Interviewer: The target is a bacterial iron-only hydrogenase system regulator: MNRRIGVIGIVIEEPRLVSEKVNAIISQHGDIVLGRMGIPRPEYQVGVVSLIIEGTTDEIGSLTGRLGNIPGVTVKSALTTKTLQKEQDHD

The starting nanobody, numbered sequentially, is: QVQLQESGGGLVQAGGSLRLSCAASGRDDDTEAYGWFRQAPGKEREFVAAVLVINGDTYNADSVKGRFTISRDNAKNTVSLQMNSLKPEDTAVYYCAAGDPSLRDPESYAYWGQGTQVTVSS

The two are predicted to dock like this:
Amino acid sequence: MNRRIGVIGIVIEEPRLVSEKVNAIISQHGDIVLGRMGIPRPEYQVGVVSLIIEGTTDEIGSLTGRLGNIPGVTVKSALTTKTLQKEQDHD
Amino acid sequence: QVQLQESGGGLVQAGGSLRLSCAASGRDDDTEAYGWFRQAPGKEREFVAAVLVINGDTYNADSVKGRFTISRDNAKNTVSLQMNSLKPEDTAVYYCAAGDPSLRDPESYAYWGQGTQVTVSS
């Protein structure tokens, strides 16, 4: 498995229109979300969300791609550059 | 920092095919998606397709689904657009772009090629 850990930054323009869709996509990837922080900035009609994630490259790509496919949603990630492997018990 | 060079455009009959290529050179640790956009005379630049670097997932505009396929060759650092069943409505300048996975928004792409003309005659 190609596991990575890191952070995803999400900027949401006009969150009234798209926040339900954004939250649904994040919820569908809840297994890879280790932490979440969100700050609304209604004076600019934007929302900002940061996710701490750990998952396979397929899971992370699904999350970032589905979010980025929403008009008005900007996504950027910073992830470990190599695939993580869990320590194995005497294997 | 990233330079993009399109090739493969030209004149083709309706129903025909073309394959566009985009050579990416230079180093950009921040590129998360490559995309193809097009602009016909008198129209706004339109999203065509995108591919994610991290896992190879692709996204297509509804207008080209089933006809166009974006792909990326990681070893050669090239992005291609296979265009099948071409229609006169596909006539446009096609641009390759590199940027963030805000896939449909041309402003999320920091690097752009010069474009290649595709003309589809009836």

Designer: All structures and binding changes here are computed predictions, unconfirmed by measurement.

Interviewer: In the binder's CDR3, Pro101 touches target Val75, and Leu103 meets target Gly68 and Asn69. How does binding shift with P101V+L103I?

Designer: Upward, by prediction, so this mutant becomes the template. Val101 reaches target Thr64 as well as Val75, while Ile103 keeps the backbone hydrogen bond to Gly68. Branched side chains may fit better here, but neither edit can be credited alone.

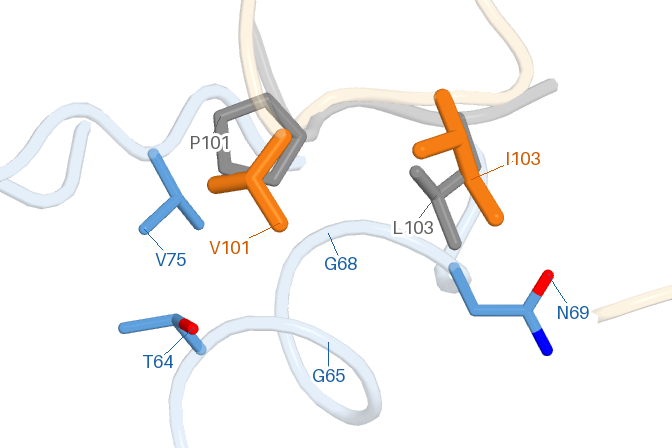
P101V+L103I near target Thr64, Gly68, Asn69 and Val75, with old side chains gray, new ones orange and target residues blue. Dashes in these pictures mark polar contacts in a single prediction; the text counts only contacts that most of the models share.

Interviewer: Binder Val101 rests against target Thr64 and Val75, and Ser102 hydrogen-bonds to Val75's backbone. Does V101S+S102Q weaken or strengthen binding?

Designer: It sharply weakens predicted binding, leaving no reliable pose. Serine probably sacrifices nonpolar contact, and glutamine may crowd the target strand.

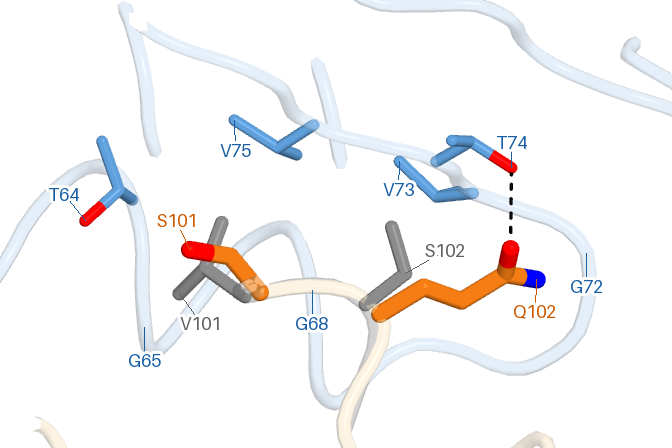
V101S+S102Q beside target Thr64, Thr74 and Val75.

Interviewer: In CDR2, Leu52 covers target Gly61, while Tyr59 contacts target Gly65, Arg66 and Asn69. Is binding gained or reduced with L52G+Y59D?

Designer: Greatly reduced in the model, with no trustworthy placement. Glycines leave this target helix exposed, and large binder side chains plausibly cover it best.

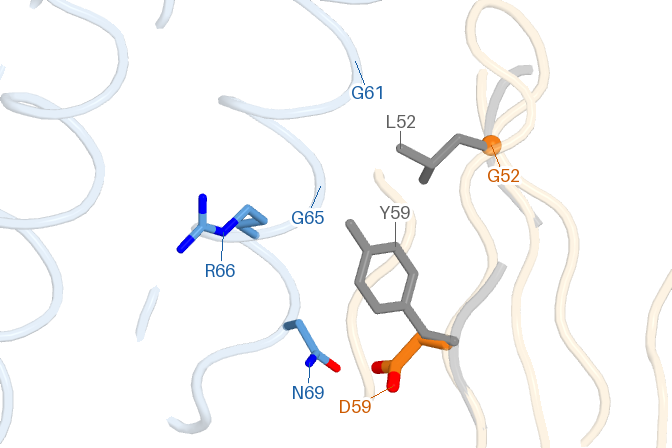
L52G+Y59D overlaid on the template's pose, near target Gly61, Gly65 and Asn69.

Interviewer: Binder Asn55 touches target Gly61 and bonds to Asp58's backbone; Ile103 meets target Gly68 and Asn69. What is the expected effect of N55E+I103L?

Designer: It is expected to diminish binding severely, and no dependable pose emerges. The starting design accommodates Leu103, so I suspect repulsion between Glu55 and target Asp58.

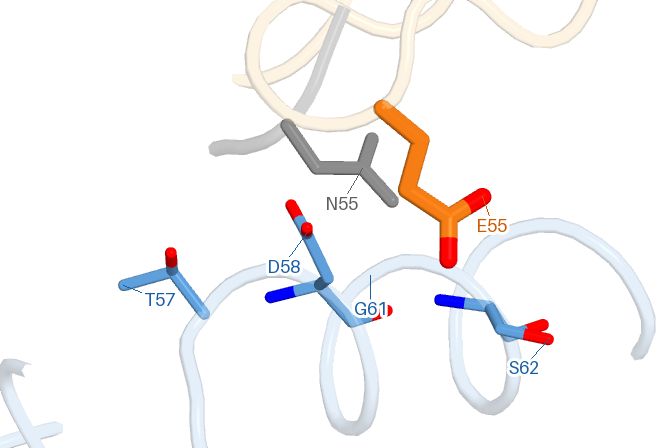
N55E beside target Asp58 and Gly61.

Interviewer: Binder Asp57 grazes target Gly61 and Ser62, and Arg104 hydrogen-bonds to target Asn69. Does D57S+R104K weaken the interaction?

Designer: Yes, the modelled interaction weakens. Ser57 has no lasting contact, and Lys104 only brushes Asn69. Hydrogen bonds rearrange elsewhere, with binder Ile103 losing its bond to target Gly68. Lysine may be a poor substitute for arginine's broad hydrogen-bonding tip.

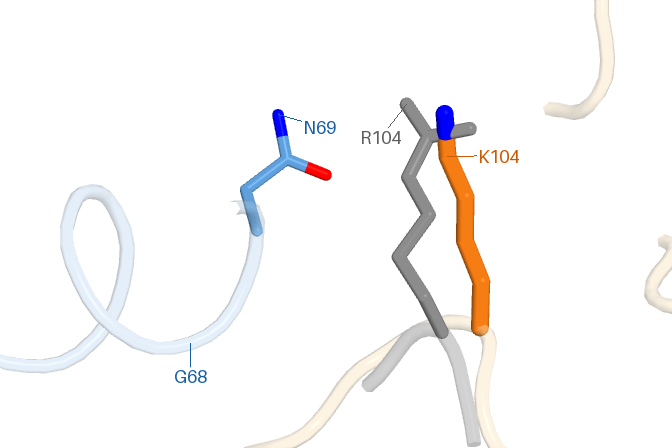
R104K beside target Gly68 and Asn69.

Interviewer: CDR1's Glu32 hydrogen-bonds to both side chain and backbone of target Ser77, while Arg104 holds target Asn69. Is E32S+R104K favorable?

Designer: No, it is predicted to be very unfavorable, without a credible pose. Serine may be too short to reach Ser77, though the lysine could share the blame.

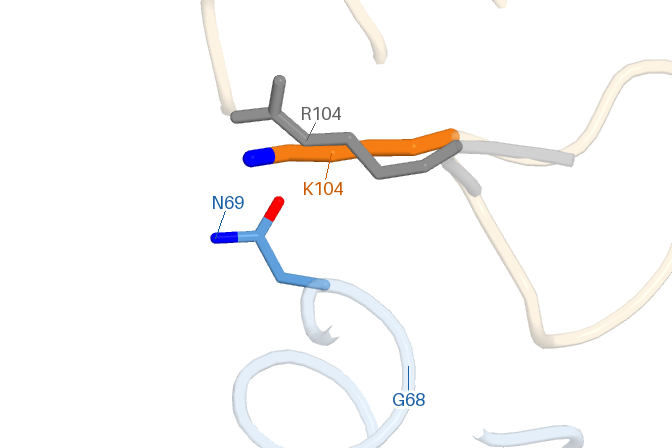
R104K overlaid on the template's pose, near target Gly68 and Asn69.

Interviewer: How does binding shift with E32R+S102R, replacing the hydrogen-bond partners of target Ser77 and Val75?

Designer: Far downward, by prediction, with placement uncertain. Arginine cannot accept hydrogen bonds as glutamate does, and both new charges could repel target Lys76.

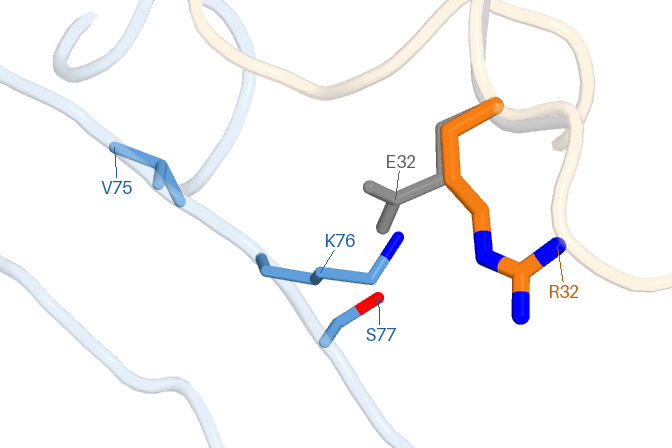
E32R overlaid on the template's pose, near target Lys76 and Ser77.

Interviewer: Binder Thr31 has no stable target contact, and Ser102 bonds to target Val75's backbone. Does T31I+S102A weaken or strengthen binding?

Designer: It strengthens predicted binding, and both edits join the template. Ala102 sits against target Thr74, and binder Val101 gains a backbone bond to Val75, although binder Tyr59 loses its bond to target Arg66. Alanine may let the loop settle along the strand. Ile31 makes no steady contact, so its contribution is unclear.

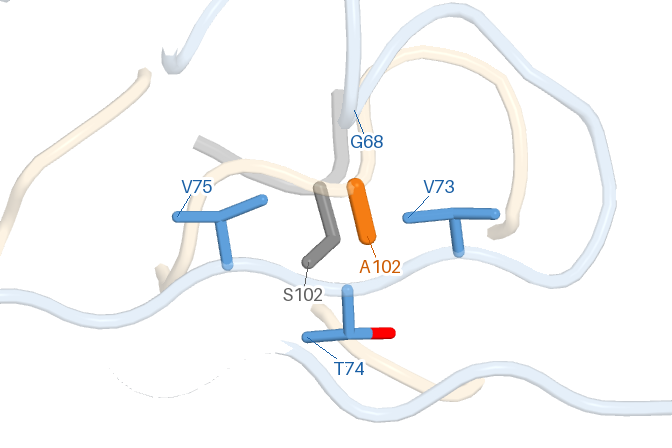
S102A beside target Val73, Thr74 and Val75.

Interviewer: Binder Ile54 nestles against target Thr57 and Ile60, and Arg104 still bonds to target Asn69. Is binding gained or reduced with I54D+R104L?

Designer: Computed binding is heavily reduced, and the pose is unresolved. Aspartate probably puts charge against a nonpolar patch, while leucine's side chain cannot hydrogen-bond.

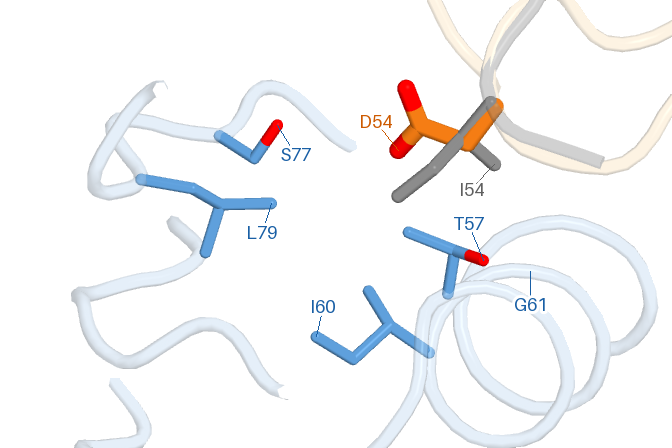
I54D overlaid on the template's pose, near target Thr57 and Ile60.

Interviewer: Binder Leu52 touches target Gly61, and Ile103 now covers target Gly65, Gly68 and Asn69. What should L52V+I103K do?

Designer: It is expected to diminish binding greatly, with no convincing complex. Valine may fall short of the helix, and lysine would bring charge to a surface lacking an obvious partner.

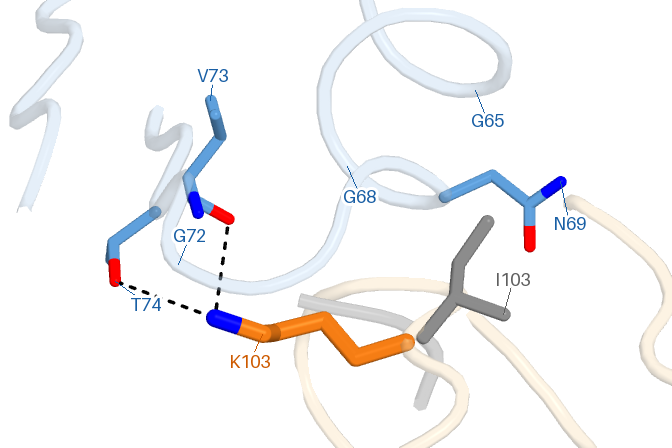
I103K beside target Gly65, Gly68 and Asn69.

Interviewer: Does L52K+A102P, changing the residues against target Gly61 and Thr74, weaken the interaction?

Designer: Yes, drastically in the prediction, which offers no reliable pose. Burying lysine is likely costly, and proline could distort the loop beside the target strand.

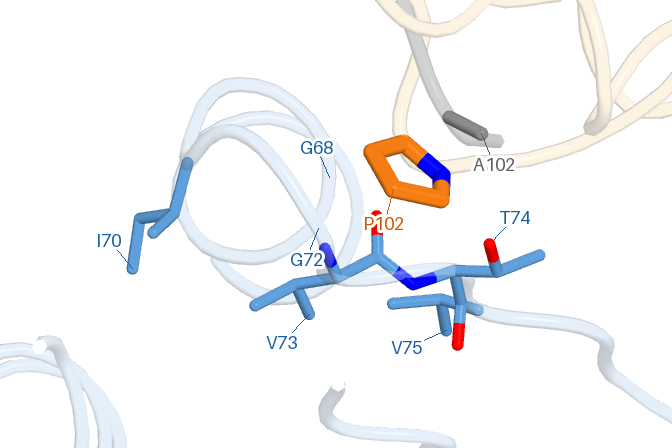
A102P overlaid on the template's pose, near target Thr74 and Val75.

Interviewer: Is I54V+R104S favorable, given Ile54's contacts with target Thr57 and Ile60, and Arg104's with target Asn69?

Designer: No, it is modelled as strongly unfavorable, with no settled placement. Both side chains shorten and may miss their partners; whether valine alone is tolerated remains unknown.

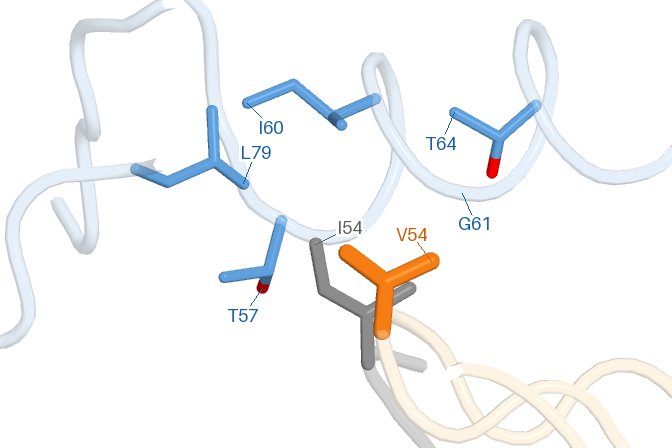
I54V overlaid on the template's pose, near target Thr57 and Ile60.

Interviewer: Binder Tyr59 lies over target Gly65 and Asn69, and Val101 against target Thr64 and Val75. How does binding shift with Y59M+V101H?

Designer: Predicted binding falls steeply, without a dependable pose. Methionine lacks the flat ring, and histidine may fit poorly between helix and strand.

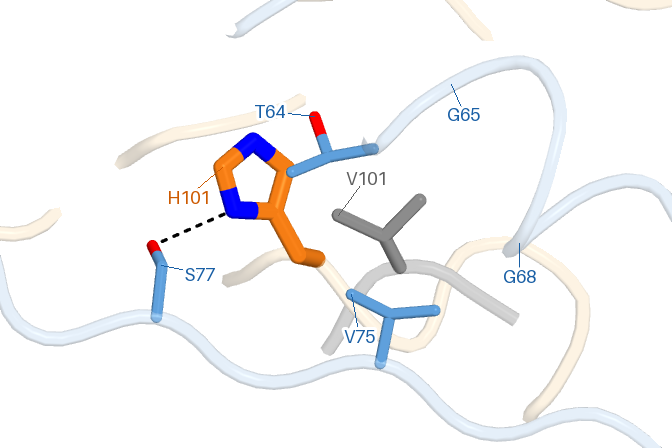
V101H beside target Thr64 and Val75.

Interviewer: Binder Asn55 touches target Gly61, along the helix from Tyr59's contacts. Does N55V+Y59S weaken or strengthen binding?

Designer: It weakens modelled binding greatly, and no trustworthy complex appears. Serine presumably uncovers the helix, though valine's effect cannot be separated.

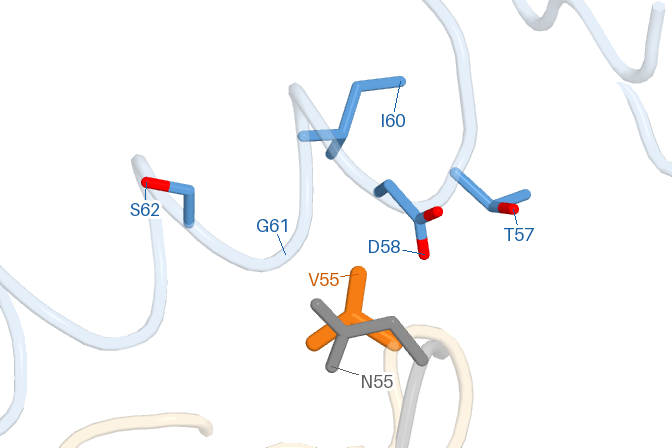
N55V overlaid on the template's pose, near target Asp58 and Gly61.

Interviewer: Binder Asp57 skims target Gly61 and Ser62, and CDR3's Ser108 hydrogen-bonds to target Thr74. Is binding gained or reduced with D57S+S108R?

Designer: Neither; predicted binding is about unchanged, and the template stays. Arg108 keeps the Thr74 bond and adds a salt bridge to target Glu13, while Ser57 makes no steady contact. The bridge may barely repay the cost of shedding water, or the edits may offset each other.

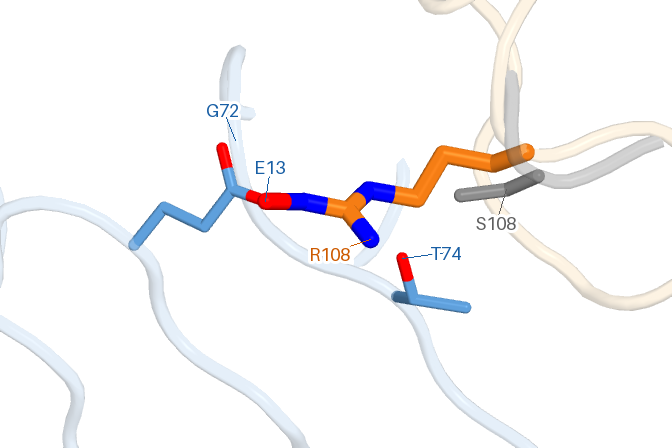
S108R beside target Glu13 and Thr74.

Interviewer: Binder Asp100 forms a salt bridge with target Lys76 and, like Ala102, touches target Thr74. What is the expected effect of D100G+A102L?

Designer: It is expected to diminish binding sharply, leaving the pose uncertain. Glycine cannot form that bridge, and leucine may be too bulky.

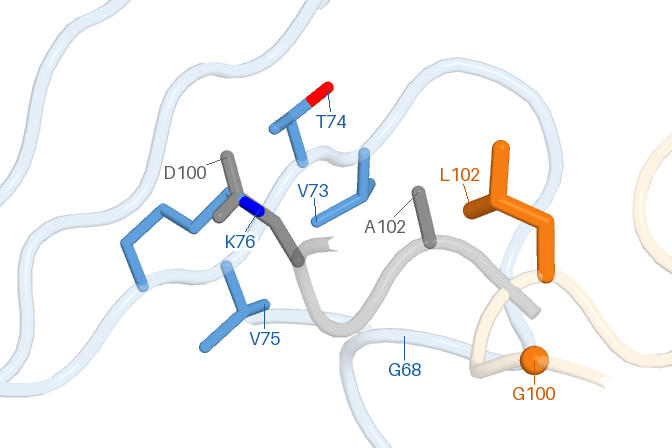
D100G+A102L beside target Thr74, Val75 and Lys76.

Interviewer: Which design is best overall?

Designer: The one carrying T31I+P101V+S102A+L103I. It is predicted to bind far better than the start, with moderate confidence in its interface: QVQLQESGGGLVQAGGSLRLSCAASGRDDDIEAYGWFRQAPGKEREFVAAVLVINGDTYNADSVKGRFTISRDNAKNTVSLQMNSLKPEDTAVYYCAAGDVAIRDPESYAYWGQGTQVTVSS

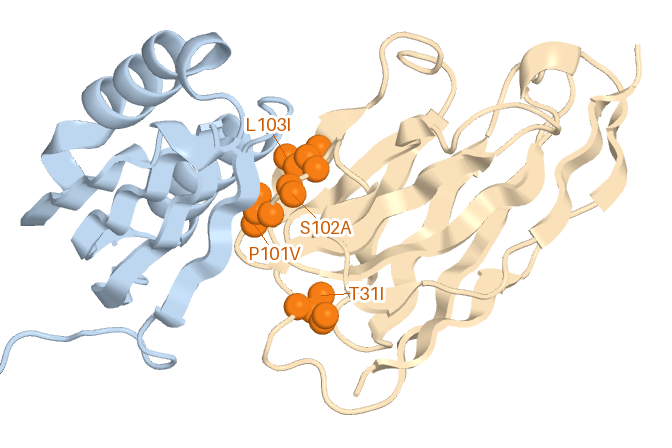
The final complex, with target pale blue, binder pale orange and side chains differing from the start as orange spheres.

Interviewer: What does this target want from a binder?

Designer: The predictions favor nonpolar cover for its glycine-rich helix from binder Leu52, Ile54, Tyr59 and Ile103, with neutral Asn55 alongside and Arg104 bonding to target Asn69. Along the target strand, they favor compact Val101 and small Ala102, plus two acidic binder residues: Asp100 for target Lys76 and Glu32 for target Ser77.

They disfavor shrinking or charging the helix-covering residues, bulk or proline at 102, and replacing Arg104 or either acid. Because every mutant pairs two edits, these preferences for individual positions remain inferences.